A minibinder for a halobacterial polyketide cyclase family protein

The surface covered by this 70-residue binder is a hydrophobic patch of loops and a helix, bordered by strands that offer exposed backbone and arginines. It belongs to the target, a polyketide cyclase / dehydrase and lipid transport protein from Halobacteria.

Target sequence: MNHIELFAEIDAPPAVVWEVLLEFDSYPEWNPFVRAIEGVPVEGERLRVRIRPPGSRAVTFRPKVTAIEENRRFVWQGRLGIPFAFDGYHEFHLEPIDGGKRTRLLHRETFRGALVPLLFDRERLERGFREMNEALGERAERRAAVEA

Starting binder sequence: MKTLREKILEIFKELYKKHPEEIKEEYKQYKKENPDVDFIYFEGKTDEEYIISYFYWFLYSIGLLGLEDL

Co-folded model of the target and the binder:
């Protein structure tokens, strides 16, 4: 199964990381990969998400929210291009660590579709996720410092 | 010896045969949401040919294909 799975430890409680993750209007200010999100983050609803993969043009797609659990996980499922060719199950998972003072982020994407064997490149696809994870962590840590 | 382009186009044709209405609907949505992703190559083609070519060009546009694959 072809997937990308990255972890980050963030010096902020899960509730603070969650606030940053769900402040969709702020994404253009900090997120180098997900340039915009619009919509209601409720299971079954479609979002409008604009991504800019490293070195590529920005594109917009409309994934469906498949799970949302406050302070814990946010999951969507989307198709990138022609249906059934390169589909993704995109997951953010927040785990409290150090007594809830810090967060372990799991950022995972599972790819399915007929083009995956031909076009899956782990290193290329991971790059945007790493940049996003770093930016999310920095913003959440700054917020936590102010709120402390 | 099939090229990457030939392999992808064969897959797209097979998907279109299996799911024509869903692919047509997704094409409409993608054009609406991505007006800056565009090409002018396939004048006079059937609807299937236009839709397949659009999605092939889309792969290049999002960085899954390079110039050598066009």
């Amino acid at each position: 199964m072809n997937h990308i799975e990255l972890f980050a430890e963030i010096d902020a409680p899960p509730a603070v990381v969650w606030e940053v993750l769900l402040e969709f209007d702020s994404y253009p200010e900090w997120n180098p990969f997900v340039r915009a999100i619009e919509g209601v983050p409720v299971e079954g609803e479609r979002l409008r998400v604009r991504i800019r993969p490293p070195g590529s043009r920005a594109v917009t797609f409309r994934p469906k929210v498949t799970a949302i659990e406050e302070n814990r996980r946010f999951v969507w499922q989307g198709r990138l291009g022609i249906p059934f060719a390169f589909d993704g199950y995109h997951e953010f998972h927040l785990e409290p660590i150090d007594g809830g003072k810090r967060t372990r982020l799991l950022h995972r994407e599972t790819f399915r579709g007929a083009l995956v064997p031909l076009l899956f490149d782990r290193e290329r696809l991971e790059r945007g996720f790493r940049e996003m994870n770093e930016a999310l962590g920095e913003r959440a840590e700054r917020r936590a410092a102010v709120e402390a | 010896m099939k090229t990457l382009r030939e392999k992808i186009l064969e897959i797209f044709k097979e998907l279109y045969k299996k799911h024509p209405e869903e692919i047509k609907e997704e094409y409409k949505q993608y054009k609406k949401e991505n007006p800056d992703v565009d090409f002018i190559y396939f004048e006079g083609k059937t609807d299937e040919e236009y839709i397949i070519s659009y999605f092939y060009w889309f792969l290049y546009s999002i960085g899954l294909l390079g110039l050598e694959d066009l």

The binder's first helix lies against target Phe84, Ala85, Ala114, Leu115 and Leu118. Its second runs from target Pro83 toward Thr60 and Arg62, and its fourth covers target Val59, Leu80 and Gly81. All structures and outcomes here are computed, and none comes from an experiment. Each mutant is compared with the parent sequence, meaning the best binder so far.

The first mutant changes Leu64 to Trp, and predicted affinity holds level. In this binder loop, the indole keeps leucine's contacts with target Phe86 and Leu119, reaches Leu80 and hydrogen-bonds to Ser56. Neighbouring binder residues lose contact with target Leu115 and Val59, perhaps cancelling the gain. Leu64 stays.

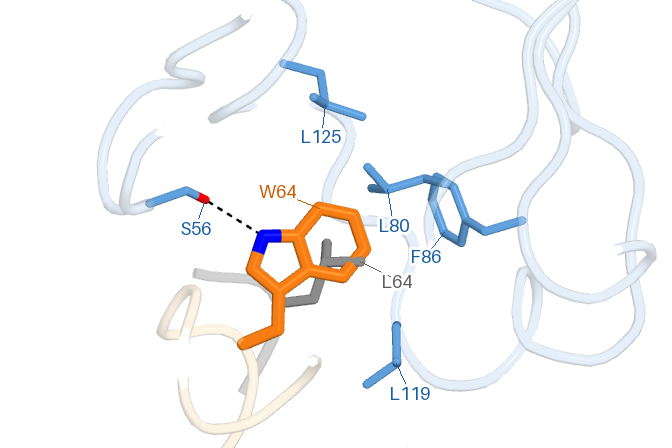
Leu64 (gray) to Trp (orange), with target Ser56, Leu80, Phe86 and Leu119 in blue. These views use one predicted model apiece and draw its polar contacts as dashes; only those that persist from model to model count as bonds in the text.

Changing Ile62 to Pro makes predicted affinity fall sharply. Isoleucine, in the fourth helix, rests against target Val59 and Leu80, whereas the mutant cannot be placed reliably. Proline lacks a backbone amide hydrogen and probably disrupts the helix.

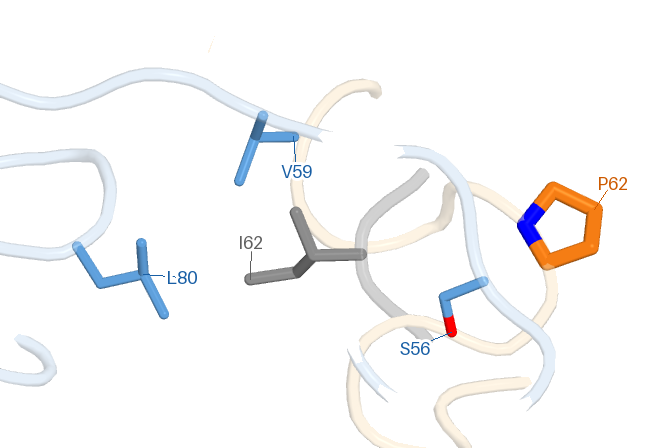
Ile62 to Pro, overlaid on the parent's pose, with target Ser56, Val59 and Leu80.

Asp36 to Tyr, in the third helix, is predicted to be harmless but brings no gain and is not kept. A salt bridge and a backbone hydrogen bond to target Arg57 give way to a glancing contact, suggesting that this pairing contributes little.

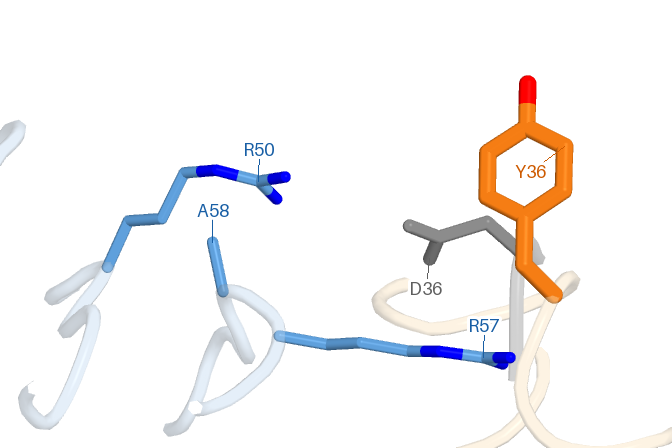
Asp36 to Tyr beside target Arg50, Arg57 and Ala58.

With Ile62 to Trp, the mutant scores below the parent sequence. The ring retains target Val59 and Leu80 and adds Ile51 and Pro53, but binder Phe58 loses target Leu80. The extra bulk may crowd its neighbour, so touching more residues need not mean fitting better.

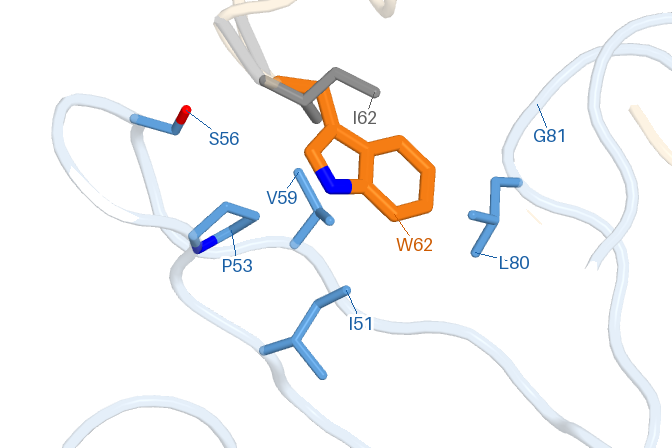
Ile62 to Trp among target Ile51, Pro53, Val59 and Leu80.

Leu15 to Phe together with Phe55 to Leu gives a much poorer predicted binder. In the parent, first-helix Leu15 meets target Phe84 and Ala85, and fourth-helix Phe55 meets target Gly81 and Ile82. The mutant has no dependable modelled position, and the pair does not reveal which change is responsible.

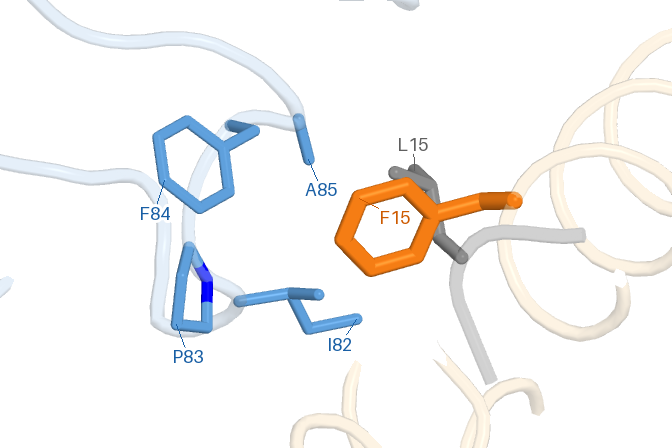
Leu15 to Phe near target Ile82, Pro83, Phe84 and Ala85.

Combining His19 to Phe with Phe58 to Tyr leaves predicted affinity about the same. Binder loop position 19 still touches target Phe84, while position 58 keeps target Gly81 but leaves Val59 and Leu80. The binder shifts, losing the salt bridge from its Glu22 to target Arg79 and gaining one from its Glu68 to target Arg57. Such exchanges may balance out, and neither change is kept.

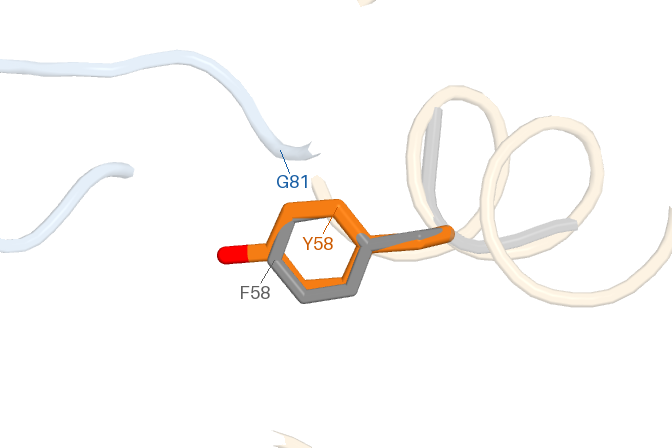
Phe58 to Tyr by target Gly81, with the parent overlaid on the new pose.

When Glu22 to Met is paired with Glu33 to Asp, both in the second helix, predicted affinity rises. Methionine gives up the salt bridge to target Arg79 but lies against Pro83 as well as Phe84, plausibly suiting that nonpolar loop. The shorter aspartate keeps the salt bridges to target Arg48 and Arg62 and the contact with Thr60. Binder Leu15 also gains target Ile82. Neither change can be credited alone, and both enter the parent sequence.

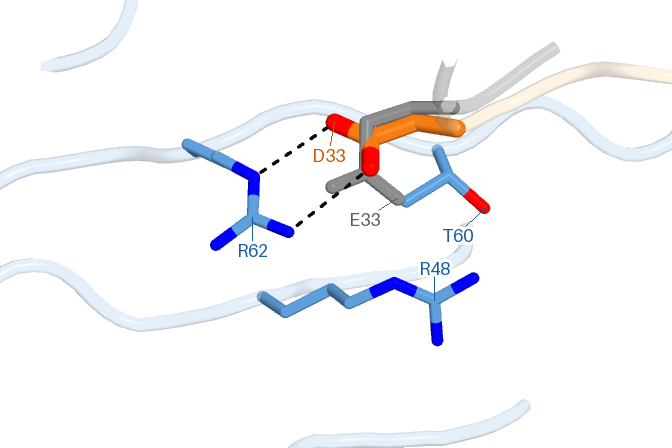
Glu33 to Asp with target Arg48, Thr60 and Arg62.

Ser61 to Asp, in the fourth helix, scores level with the new parent and is set aside. Either residue hydrogen-bonds to target Arg57 backbone to backbone, which needs no particular side chain, and the added charge forms no salt bridge.

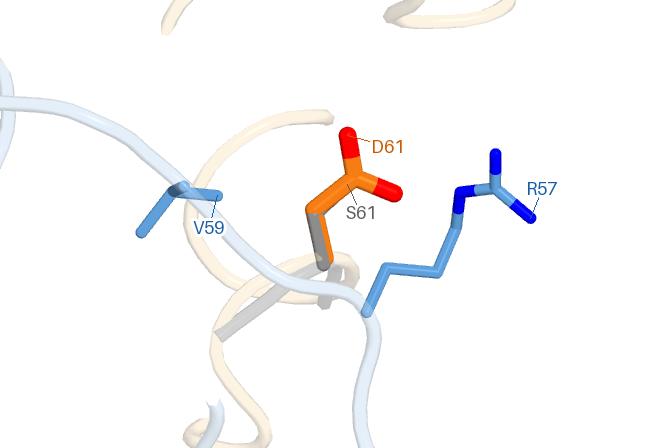
Ser61 to Asp beside target Arg57 and Val59.

Leu15 to Tyr is predicted to be very harmful. Leucine nestles among target Ile82, Phe84 and Ala85, and with tyrosine no trustworthy complex emerges. Taken with the earlier mutant carrying phenylalanine here, this suggests too little room for an aromatic ring.

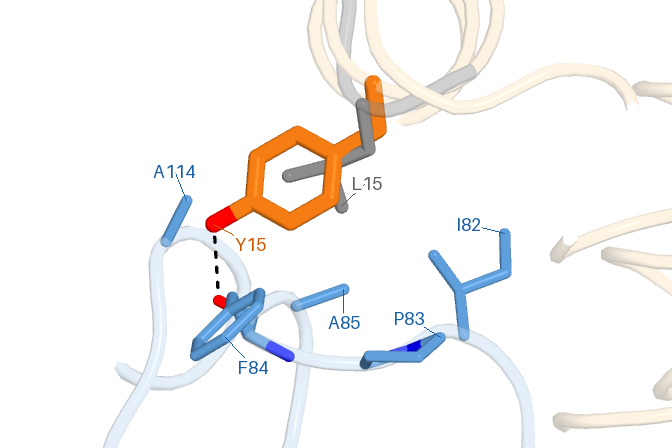
Leu15 to Tyr among target Ile82, Phe84, Ala85 and Ala114.

With Asn34 to Tyr and Leu65 to Gly, both in binder loops, the modelled interface deteriorates severely. Asparagine hydrogen-bonds to the backbone of target Thr60; tyrosine instead bonds to that of Arg62 and leans on Phe61. Glycine loses leucine's faint contact with target Leu119, and binder Phe58 leaves target Val59 and Gly81. Either change could be to blame.

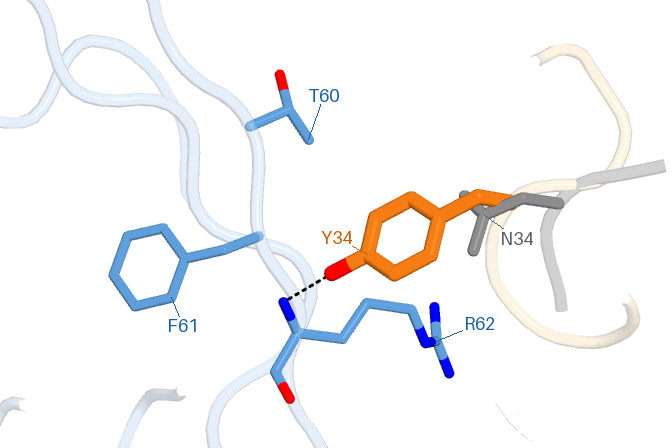
Asn34 to Tyr with target Thr60, Phe61 and Arg62, the parent overlaid on the new pose.

The Glu26 to Phe mutant scores far below the parent sequence. Glutamate, in the second helix, sits against target Pro83. A ring might seem a natural partner for proline, but the mutant's placement is too uncertain for contacts to explain the loss.

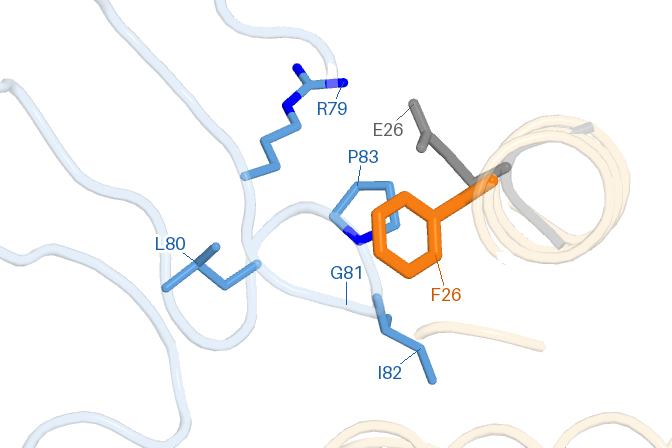
Glu26 to Phe, overlaid on the parent's pose, along target Arg79 to Pro83.

Changing Leu65 to Glu makes predicted affinity fall steeply. Leucine only grazes target Leu119, and glutamate finds no lasting partner, yet binder Leu59 and Leu64 lose target Leu115 and Phe86, respectively. Leu65 may brace this hydrophobic corner of the binder, which would also fit the mutant carrying glycine here.

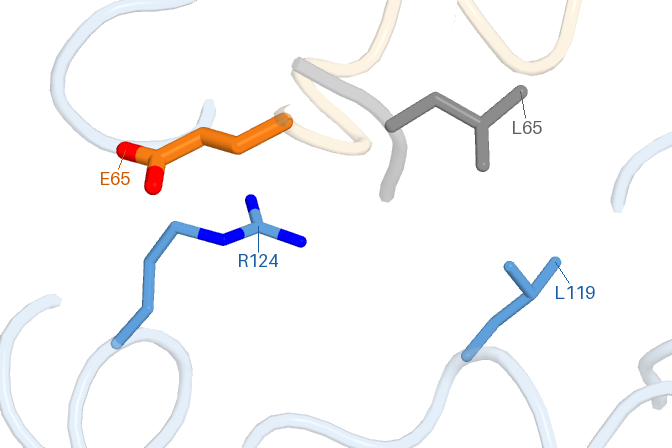
Leu65 to Glu near target Leu119 and Arg124.

Ile62 to Pro, now in the parent carrying Met22 and Asp33, gives a poorer predicted binder. Proline leaves target Val59 and Leu80 and merely brushes Arg57. The binder shifts, its Tyr60 replacing its Leu59 against target Leu115 and Leu119, consistent with a disturbed fourth helix.

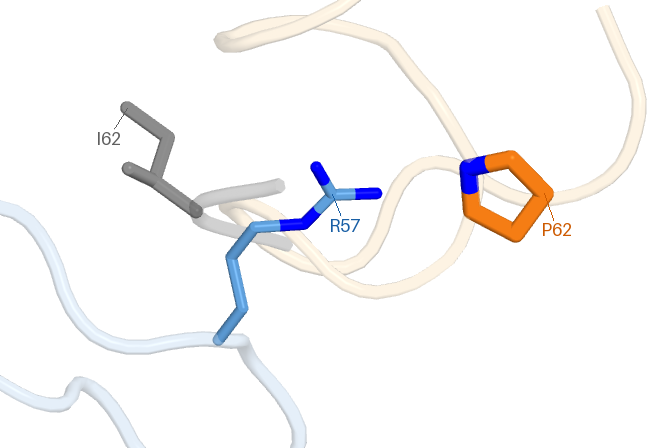
Ile62 to Pro by target Arg57, with the parent overlaid on the new pose.

With Ile62 to Ala, the modelled interface improves. Alanine touches target Val59 and Leu80 just as isoleucine does, so the contacts alone do not explain the gain. A small, helix-favoring residue may settle here more easily than isoleucine, bulky tryptophan or helix-breaking proline. Ala62 joins the parent sequence.

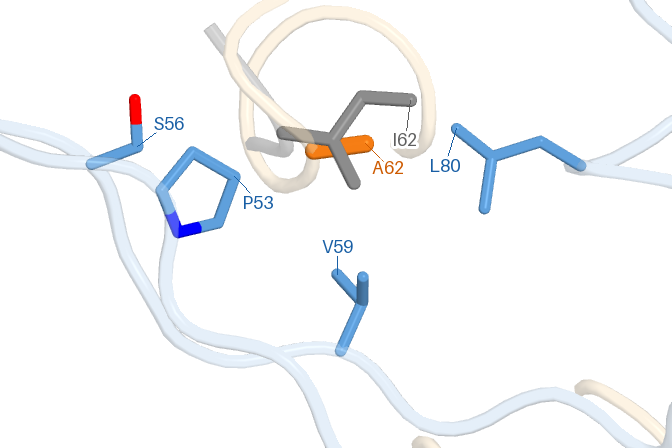
Ile62 to Ala among target Pro53, Ser56, Val59 and Leu80.

Ile23 to Ser combined with Leu64 to Phe is predicted to be harmful. In the second helix, serine hardly reaches target Ile82, which isoleucine covers. Phenylalanine adds target Leu80 and Leu125 but loses a backbone hydrogen bond to Arg124, and binder Tyr30 and Phe58 no longer press against target Gly81. Since position 64 tolerates tryptophan in the starting binder, serine is the likelier cause, though it is not tested alone.

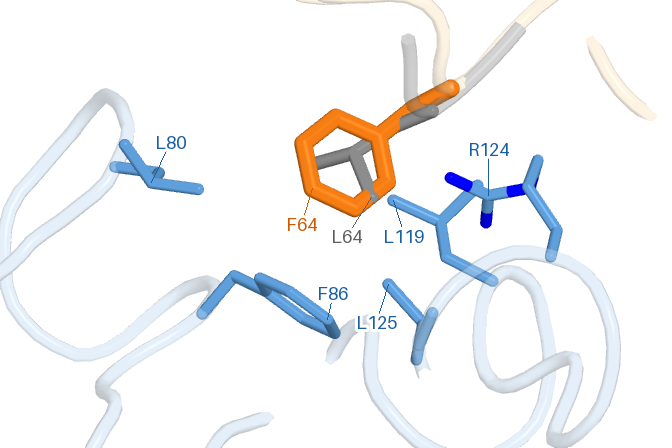
Leu64 to Phe among target Leu80, Phe86, Leu119, Arg124 and Leu125.

For Phe58 to Ser with Ser61 to Asn, predicted affinity falls. Serine cannot replace the ring's contacts with target Val59, Leu80 and Gly81, and asparagine touches target Arg57 without the former backbone bond. Binder Tyr30 also loses its hydrogen bonds to the backbone of target Arg79 and Gly81. New salt bridges elsewhere apparently do not compensate for the two changes.

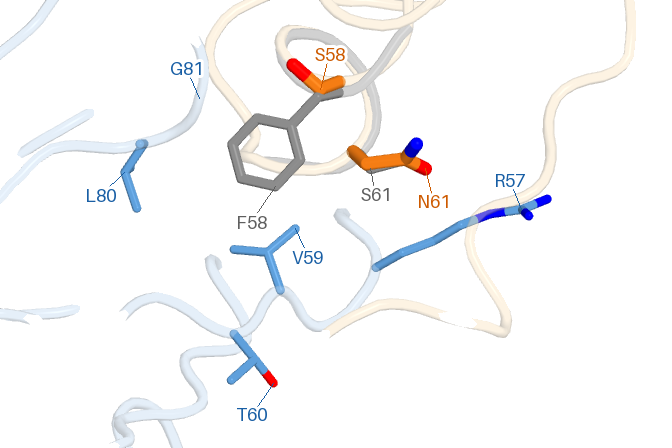
Phe58 to Ser and Ser61 to Asn with target Arg57, Val59, Leu80 and Gly81.

Ile8 to Val, in the first helix, leaves predicted affinity essentially unchanged. Both residues touch target Leu115, so the extra methyl group seems dispensable, although binder Leu59 loses target Leu119. Ile8 stays.

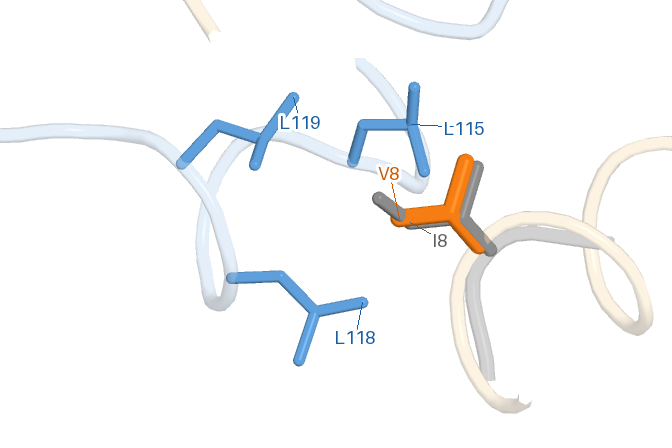
Ile8 to Val beside target Leu115, Leu118 and Leu119.

The best design overall carries Glu22 to Met, Glu33 to Asp and Ile62 to Ala. It is a far better predicted binder than the starting sequence, and its interface is modelled with confidence.

Final binder sequence: MKTLREKILEIFKELYKKHPEMIKEEYKQYKKDNPDVDFIYFEGKTDEEYIISYFYWFLYSAGLLGLEDL

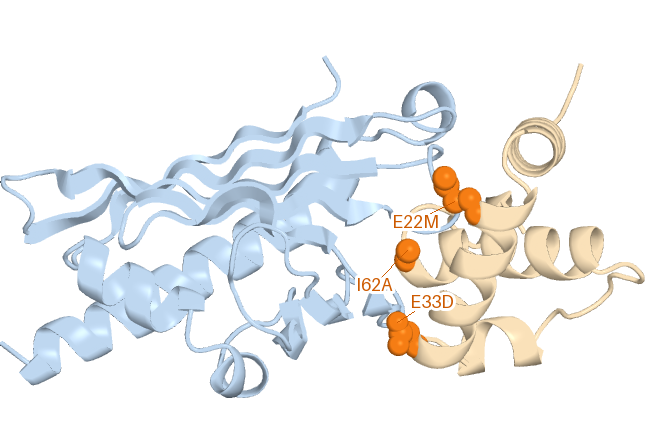
The final complex, with the target pale blue, the binder pale orange and the changed side chains as orange spheres.

The predictions favor a binder that covers the target's loop from Leu80 to Phe86, along with Leu115 and Leu119, using hydrophobic side chains of suitable size. On the binder, that means leucine at 15, a small helix former such as alanine at 62 and leucine at 65, probably as a support. Paired changes also suggest a nonpolar residue at 23 and an aromatic ring at 58, and they favor methionine at 22 together with aspartate at 33. At the polar edge, the best model keeps hydrogen bonds from binder Tyr30 and Asn34 to the target backbone and a salt bridge from binder Asp33 to target Arg62.

Binder positions 8, 36, 61 and 64 each accept a substitution with little predicted effect. The predictions argue against aromatic rings at 15 or 26, proline or tryptophan at 62, and glutamate or possibly glycine at 65.